# A nanobody against an ArnR1-like winged helix-turn-helix protein

The binder covers a surface made of one face of a helix, the strands beside it and the end of a second helix, with tyrosines and an isoleucine lying among charged side chains. This surface belongs to an ArnR1-like winged helix-turn-helix domain-containing protein from a Candidatus Lokiarchaeota archaeon.

Target sequence: MEKTAHDPSEKDKETLLSFRYLLGEMGIQMLVAIYRGANTKTAIQLLSGVPMSCVIGRLPVLLNLNLVYQTQEEYHVTEKGIQFLKVTDQD

Starting nanobody (VHH): QVQLQESGGGLVQPGGSLRLSCAASGFTISDKLLRWYRQAPGEEREFVAFISSIDDITNYADSVKGRFTISRDNGKNTLYLQMNSLKPEDTAVYFCVAVLEEPIESWGQGTQVTVSS

Modelled complex:
């Protein structure tokens, strides 16, 4: 079985993988926590182990990359966030 | 217009099983992220499971893994939650949720599940 380097879905995966550098380890751990059901800043802190000041500072990055979305005070993983975790083997 | 309607809740003894259904109208579930939540009296709402439109990837809260199974039937436009080995701690109102277009969600009204001897 052969892969094509020019497949549009392969470029989409490369773009998603590049988000690792914007998120850093803390951002990824927060996204994993939200994926597992943590939906408040406190729950994200507890499940991810990331300090609250970093949770507050990195949530805008997750939102801006459309890896999570917010309803009122709750945070939820998007389909793009699920895809990111799948392609980075973090699910 | 857009609506989710849960059914299948009820009273069951510990160790029993129930299957919850969530019928969607006004939209198609096949390309949506779908979730189950539950809420016990006096507690905050708790994530139970989701099923993604991406390869039907599923995920479960640790408290229900191995006992609950989320699935969908796109032909019937219906989401399911099969609940096995039920415990008193599973007693709650269960809600289905469809993510229509992030952050827009549709929520059902909920169905009561009571696990009691």
């Amino acid at each position: 079985m052969e892969k094509t380097a020019h497949d549009p879905s392969e470029k989409d995966k490369e773009t998603l993988l590049s988000f690792r550098y914007l998120l850093g380890e803390m951002g990824i751990q927060m996204l994993v926590a939200i994926y597992r059901g943590a939906n408040t800043k406190t729950a994200i802190q507890l499940l991810s182990g990331v300090p609250m000041s970093c949770v507050i500072g990195r949530l805008p990055v997750l939102l801006n990359l459309n890896l999570v979305y917010q309803t009122q005070e709750e945070y939820h993983v998007t389909e793009k966030g699920i895809q990111f975790l799948k392609v980075t083997d973090q699910d | 217009q857009v609506q989710l309607q849960e059914s299948g809740g009820g009273l069951v003894q510990p160790g029993g099983s129930l299957r919850l259904s969530c019928a969607a109208s006004g939209f198609t579930i096949s390309d949506k992220l779908l979730r189950w939540y539950r809420q016990a009296p006096g507690e905050e709402r708790e994530f139970v499971a989701f099923i993604s439109s991406i390869d039907d990837i599923t995920n479960y809260a640790d408290s229900v893994k191995g006992r609950f199974t989320i699935s969908r039937d796109n032909g019937k436009n219906t989401l399911y939650l099969q609940m096995n080995s039920l415990k008193p701690e599973d007693t709650a109102v269960y809600f289905c949720v469809a993510v229509l277009e992030e952050p827009i969600e549709s929520w059902g009204q909920g169905t009561q599940v009571t696990v009691s001897s």

Residues are numbered sequentially along each chain, without an antibody numbering scheme. All structures and binding outcomes here are computed predictions, not measurements.

At the start, the binder's CDR2 lies along the target helix bearing Glu79, Ile82, Gln83 and Lys86, and also reaches the target's Tyr35. CDR3 gathers around the target's strand residue Tyr69, while CDR1 touches both helix and strands. Each variant makes one edit to the running best, initially the starting design.

## CDR2 and CDR3 across the helix and strands

It seems from the prediction that asparagine in place of Asp55 is inconsequential for binding. In CDR2, Asp55 forms a salt bridge with the target's Lys86, whereas the neutral asparagine finds no lasting partner. The bridge appears dispensable, and the running best is unchanged.

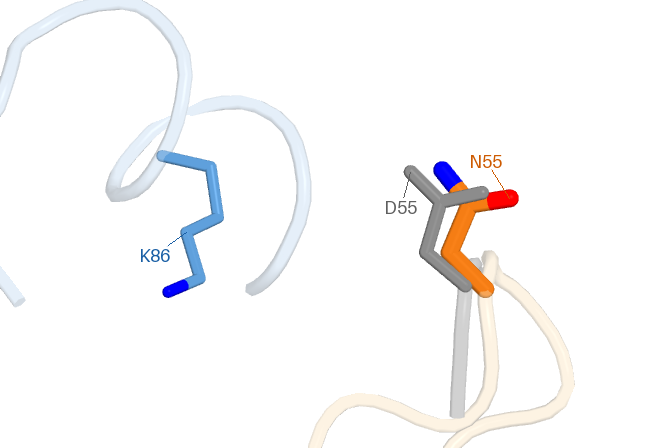
Asparagine in place of Asp55 near the target's Lys86, with the old side chain gray, the new one orange and target residues blue. In every panel, a dashed line is a polar contact in that particular model; the text counts only contacts that most of the models share.

Binding is modelled for the variant with isoleucine in place of Pro103, and the result is a loss relative to the running best. Both residues rest against the target's Tyr69, but with isoleucine the neighbouring Glu102 stops packing on the target's Tyr69 and Thr78. Proline's rigid ring may hold CDR3 in shape.

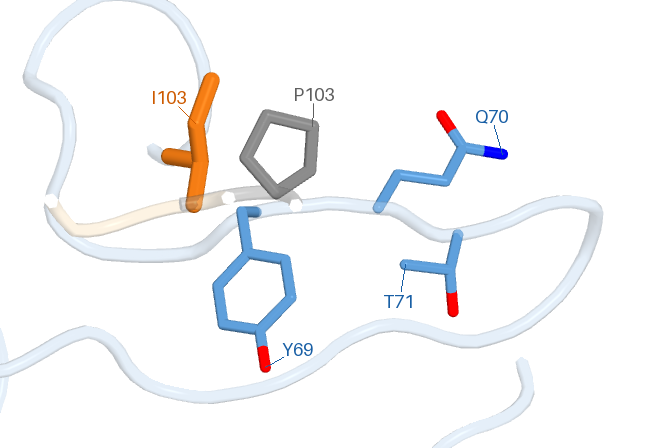
Isoleucine in place of Pro103, with the target's Tyr69, Gln70 and Thr71.

Should the binder carry aspartate in place of Glu105, its predicted affinity will fall. This CDR3 residue keeps its hydrogen bond to the target's Tyr69 but no longer packs against it. Glutamate's extra methylene probably lets it do both.

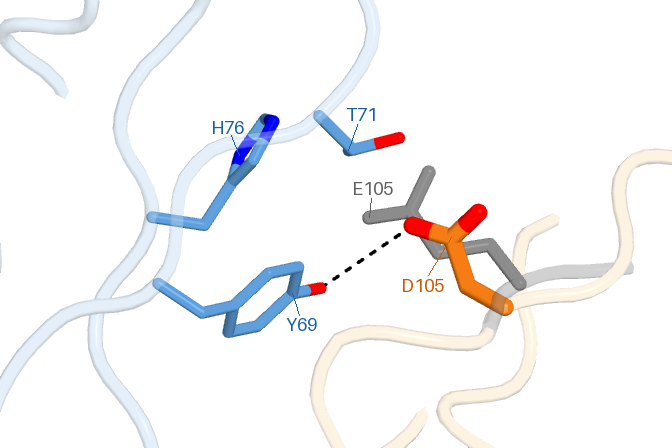
Aspartate in place of Glu105, with the target's Tyr69, Thr71 and His76.

There is reason to expect that threonine in place of Val99 makes binding weaker. Threonine preserves this CDR3 residue's packing on the target's Tyr69 and adds a hydrogen bond to it. However, the binder's Glu102 loses its hydrogen bond to the backbone of the target's Glu79, which may be the more valuable one.

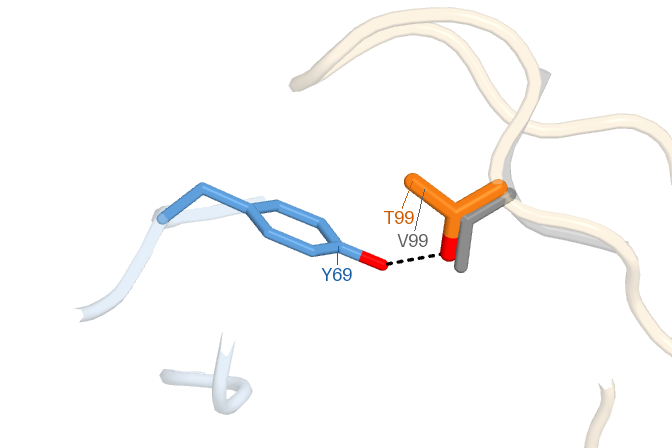
Threonine in place of Val99, beside the target's Tyr69.

Methionine in place of Phe50, when modelled in the running best, seems to make no difference to binding. The flexible chain touches the target's Tyr35 and Ile82 just as the ring does, so this CDR2 position apparently needs no aromatic group. The edit is not kept.

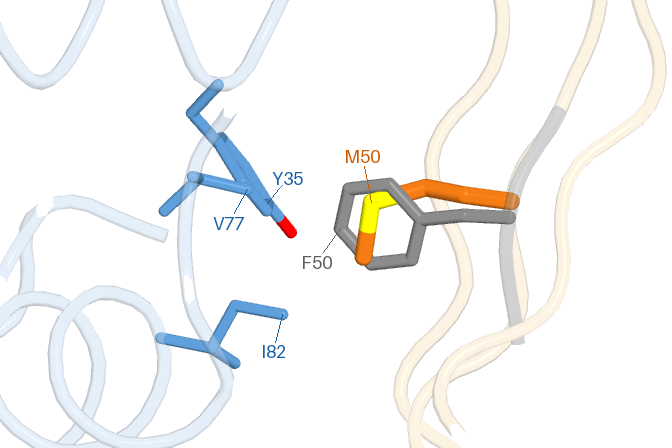
Methionine in place of Phe50, with the target's Tyr35, Val77 and Ile82.

For the variant with histidine in place of Val99, the computed result is a loss of binding. The larger ring reaches the target's Thr78 as well as Tyr69, but the binder's Glu102 again gives up its bond to the target backbone. Both polar replacements thus seem to unsettle CDR3 in a way that valine does not.

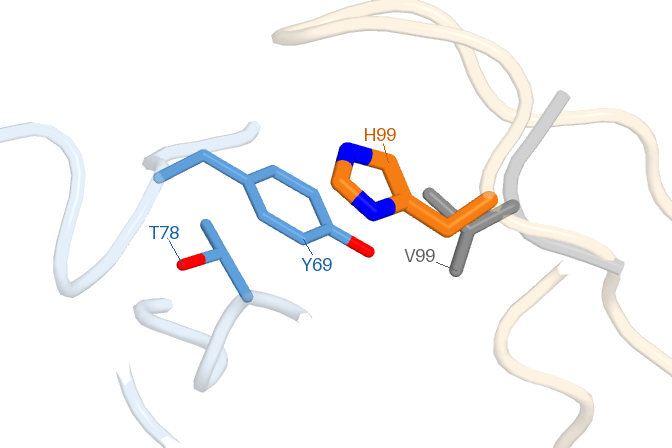
Histidine in place of Val99, with the target's Tyr69 and Thr78.

## The target helix around Glu79

If the binder carries threonine in place of Ile54, its affinity is predicted to fall. Isoleucine lies against the target's Glu79 and Gln83, while the smaller threonine makes no stable contact. Elsewhere in CDR2, Ser52 lets go of the helix, and Asp56 replaces Asp55 as partner of the target's Lys86, suggesting that the loop shifts.

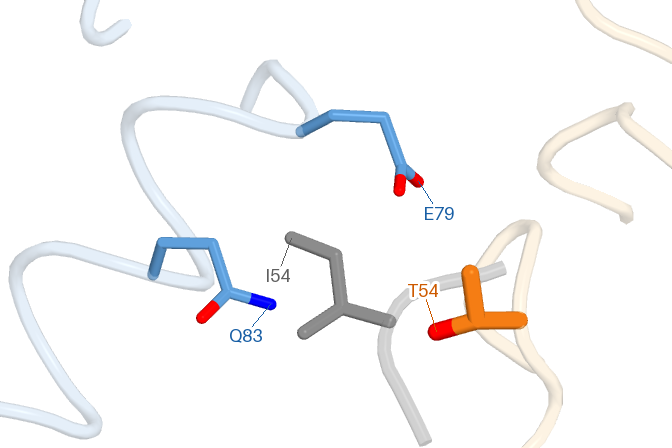
Threonine in place of Ile54, with the target's Glu79 and Gln83.

There is reason to expect that lysine in place of Ile54 makes binding stronger. Lysine packs on the target's Gln83 and hydrogen-bonds through its own backbone to Glu79 and Gln83, although the binder's Leu33 and Ser52 lose contact with Glu79. Its long chain may seat the loop where threonine cannot, and its charge may suit the acidic neighbour, though no salt bridge appears. This variant becomes the running best.

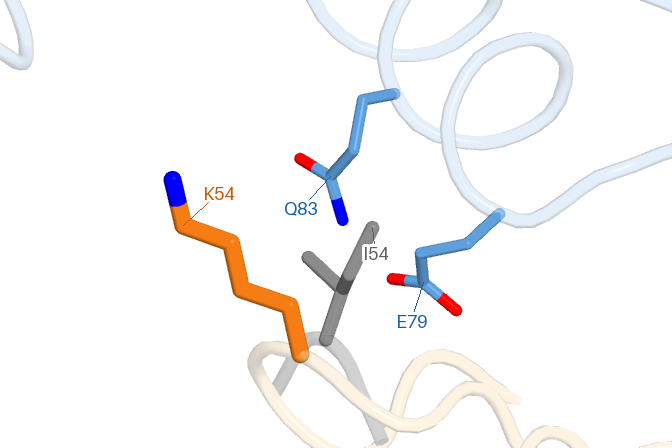
Lysine in place of Ile54, with the target's Glu79 and Gln83.

Histidine in place of Glu102 seems strongly unfavorable to predicted binding. Glutamate packs on the target's Tyr69 and Thr78 and hydrogen-bonds to the Glu79 backbone at the start of the helix, a position that generally welcomes negative charge. With histidine, no reliable binding arrangement emerges, so its contacts are uncertain.

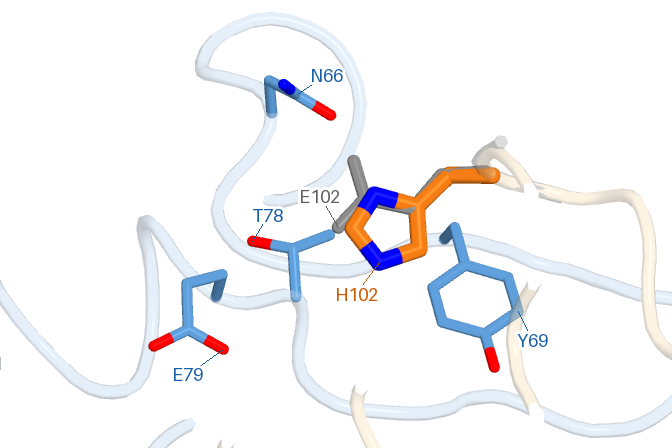
Histidine in place of Glu102, with the target's Asn66, Tyr69, Thr78 and Glu79.

Binding is computed for the variant with alanine in place of Ser53, and the result is a gain over the running best. This CDR2 residue keeps its backbone hydrogen bond to the target's Glu79 and trades the side-chain bond for packing. The hydroxyl may not repay the cost of removing it from water. Ala53 is carried forward alongside Lys54.

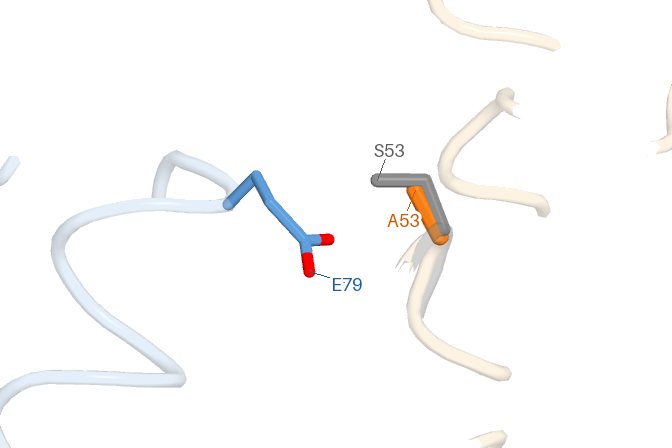
Alanine in place of Ser53, beside the target's Glu79.

## The helix face and the target's Tyr35

Should the binder carry tyrosine in place of Phe50, its modelled affinity will fall sharply. Tyrosine retains the packing on the target's Tyr35 and Ile82, reaches Val77 and hydrogen-bonds to the Tyr35 backbone. Meanwhile, the binder's Arg35 loses its bond to the backbone of the target's Val77. The added hydroxyl probably crowds the space that arginine uses.

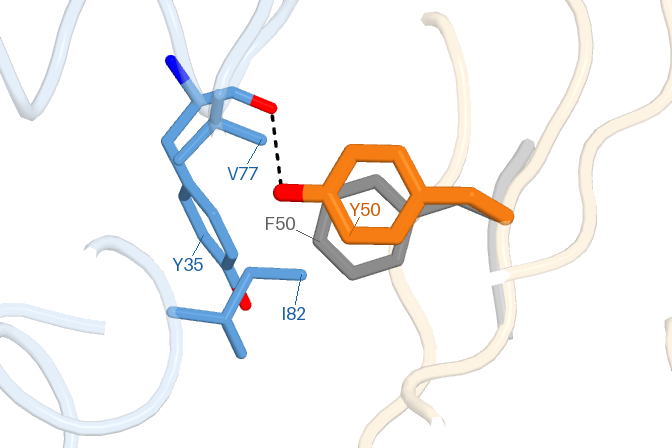
Tyrosine in place of Phe50, with the target's Tyr35, Val77 and Ile82.

There is reason to expect that isoleucine in place of Glu102 makes binding much weaker. Isoleucine still packs on the target's Tyr69 and Thr78, but its hydrocarbon side chain cannot hydrogen-bond to the Glu79 backbone. Together with the histidine variant, this points to the carboxylate as the feature that matters.

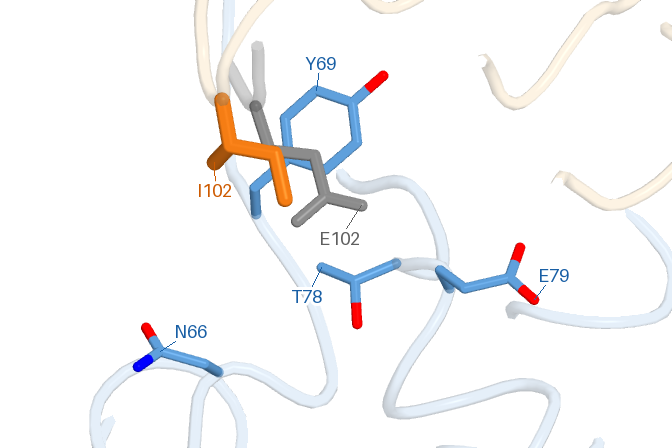
Isoleucine in place of Glu102, with the target's Asn66, Tyr69, Thr78 and Glu79.

Tyrosine in place of Ile57, when modelled in the running best, seems highly unfavorable to binding. In CDR2, isoleucine rests on the target's Ile82 and Lys86. Tyrosine keeps those contacts and adds packing and hydrogen bonds to the target's Tyr35 and Asp91, while the binder's Lys54 loses its bond to the target's Gln83. The contacts do not readily explain so large a drop.

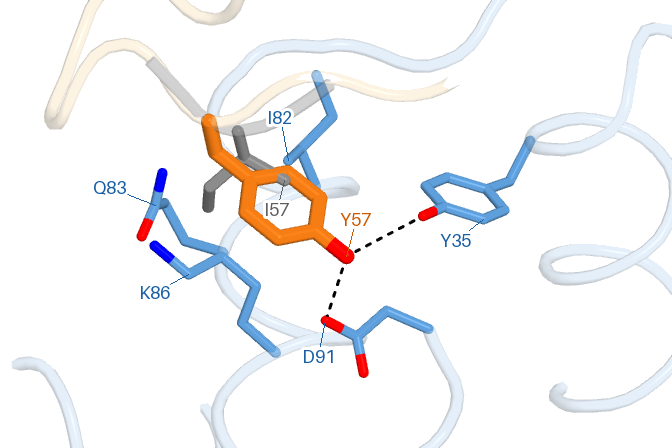
Tyrosine in place of Ile57, with the target's Tyr35, Ile82, Gln83, Lys86 and Asp91.

For the variant with proline in place of Ala53, the predicted result is a large loss of binding. The complex cannot be modelled with confidence, so the cause is uncertain. Serine and alanine both use their backbone to bond to the target's Glu79, and proline lacks the amide hydrogen that such a bond would need.

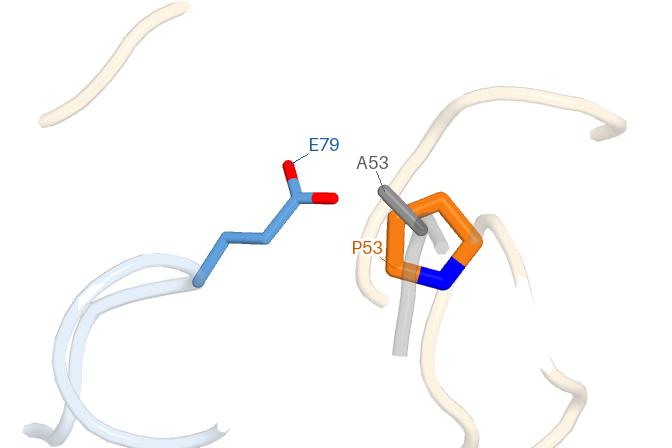
Proline in place of Ala53, beside the target's Glu79.

If the binder carries serine in place of Phe50, its affinity is predicted to rise. Serine only grazes the target's Tyr35 and gives up the packing on Ile82, so new contacts do not account for the gain. With methionine neutral and tyrosine much worse, relief of crowding is a plausible reading. Ser50 joins the running best.

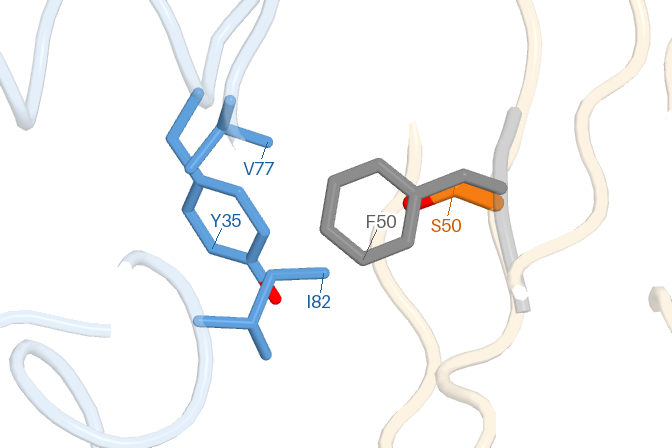
Serine in place of Phe50, with the target's Tyr35, Val77 and Ile82.

## The target's strands and the edge near Asp91

There is reason to expect that phenylalanine in place of Pro103 makes binding far weaker. Proline sits against the target's Tyr69, whereas the phenylalanine variant yields no dependable placement on the target. As with isoleucine, losing proline's constraint on CDR3 may be responsible, perhaps compounded here by bulk.

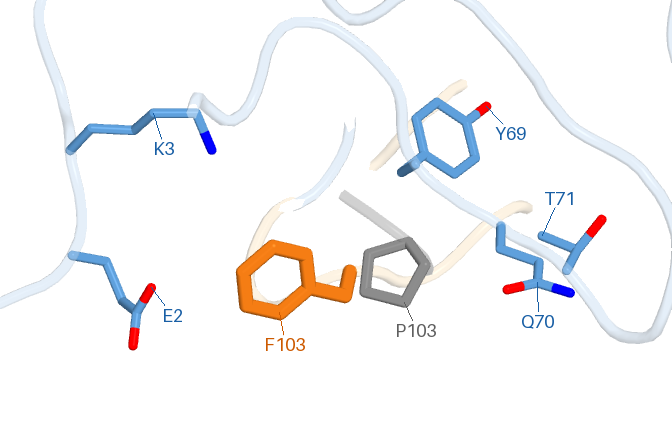
Phenylalanine in place of Pro103, laid onto the earlier design's pose, with the target's Glu2, Lys3, Tyr69, Gln70 and Thr71.

It seems from the model that phenylalanine in place of Glu105 is very unfavorable to binding. The ring packs on the target's Tyr69 and Thr71 but cannot supply the hydrogen bond to Tyr69, and the binder's Val99 loses touch with that tyrosine. Aspartate offers only the bond and phenylalanine only packing, so the position appears to need both.

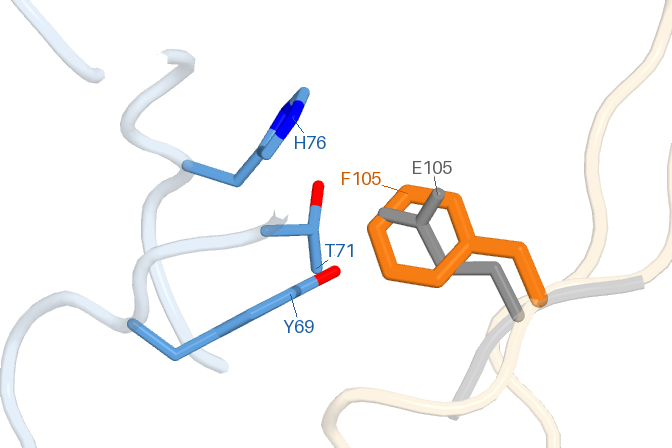
Phenylalanine in place of Glu105, with the target's Tyr69, Thr71 and His76.

Binding is modelled for the variant with histidine in place of Ile57, and the result is parity with the running best. Histidine stays on the target's Lys86 and exchanges Ile82 for packing and a hydrogen bond with Asp91. The binder's Asp55 takes over from Lys54 in bonding to the target's Gln83, but comes close to the like-charged Glu79. These changes may cancel, and the smaller ring may fit more easily than tyrosine's. Ile57 stays.

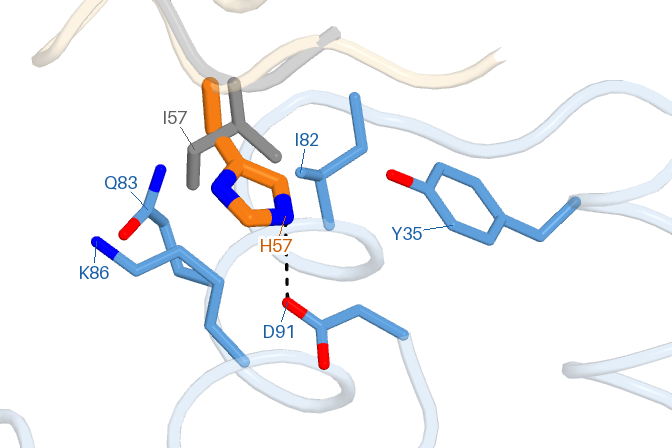
Histidine in place of Ile57, with the target's Tyr35, Ile82, Gln83, Lys86 and Asp91.

Should the binder carry asparagine in place of Arg35, its predicted affinity will fall steeply. From CDR1, arginine packs on the target's His76 and hydrogen-bonds to Tyr69 and the Val77 backbone. Asparagine is probably too short to span these partners, although the variant gives no trustworthy structure in which to check.

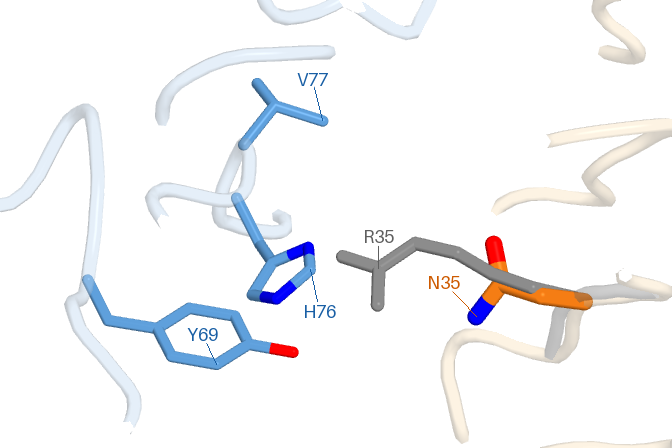
Asparagine in place of Arg35, laid onto the earlier design's pose, with the target's Tyr69, His76 and Val77.

## The whole interface

The overall best design carries Ser50, Ala53 and Lys54, all in CDR2. It is predicted to bind far better than the starting design, and its interface is modelled with confidence.

Final sequence: QVQLQESGGGLVQPGGSLRLSCAASGFTISDKLLRWYRQAPGEEREFVASISAKDDITNYADSVKGRFTISRDNGKNTLYLQMNSLKPEDTAVYFCVAVLEEPIESWGQGTQVTVSS

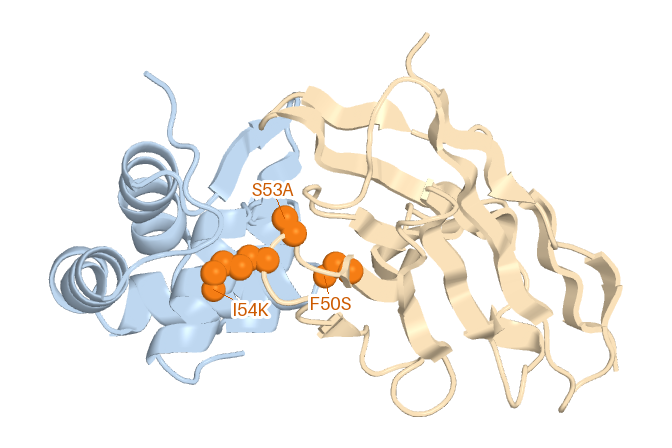
The final complex, with the target pale blue, the binder pale orange and the side chains that differ from the start as orange spheres.

Around the target's Tyr69 and the start of the helix, the predictions favor the original binder residues: a long arginine at 35, a compact nonpolar valine at 99, a rigid proline at 103, and glutamates at 102 and 105 that both pack and hydrogen-bond. Beside them, the framework's Tyr37 bonds to the target's His76 and Arg45 pairs with its Glu74, though neither is tested by an edit.

Along the helix, the predictions favor a small serine at binder position 50, alanine at 53 with its backbone free to bond to the target's Glu79, and a long lysine at 54 against the target's Gln83. Position 57 accepts isoleucine or histidine, and the charge at 55 appears optional.

They disfavor tyrosine at 50 or 57, proline at 53, threonine at 54, a shortened side chain at 35 or 105, and every CDR3 replacement tried. Above all, they favor preserving the hydrogen bonds from the binder's Arg35 and Glu102 to the target backbone over adding contacts at their expense.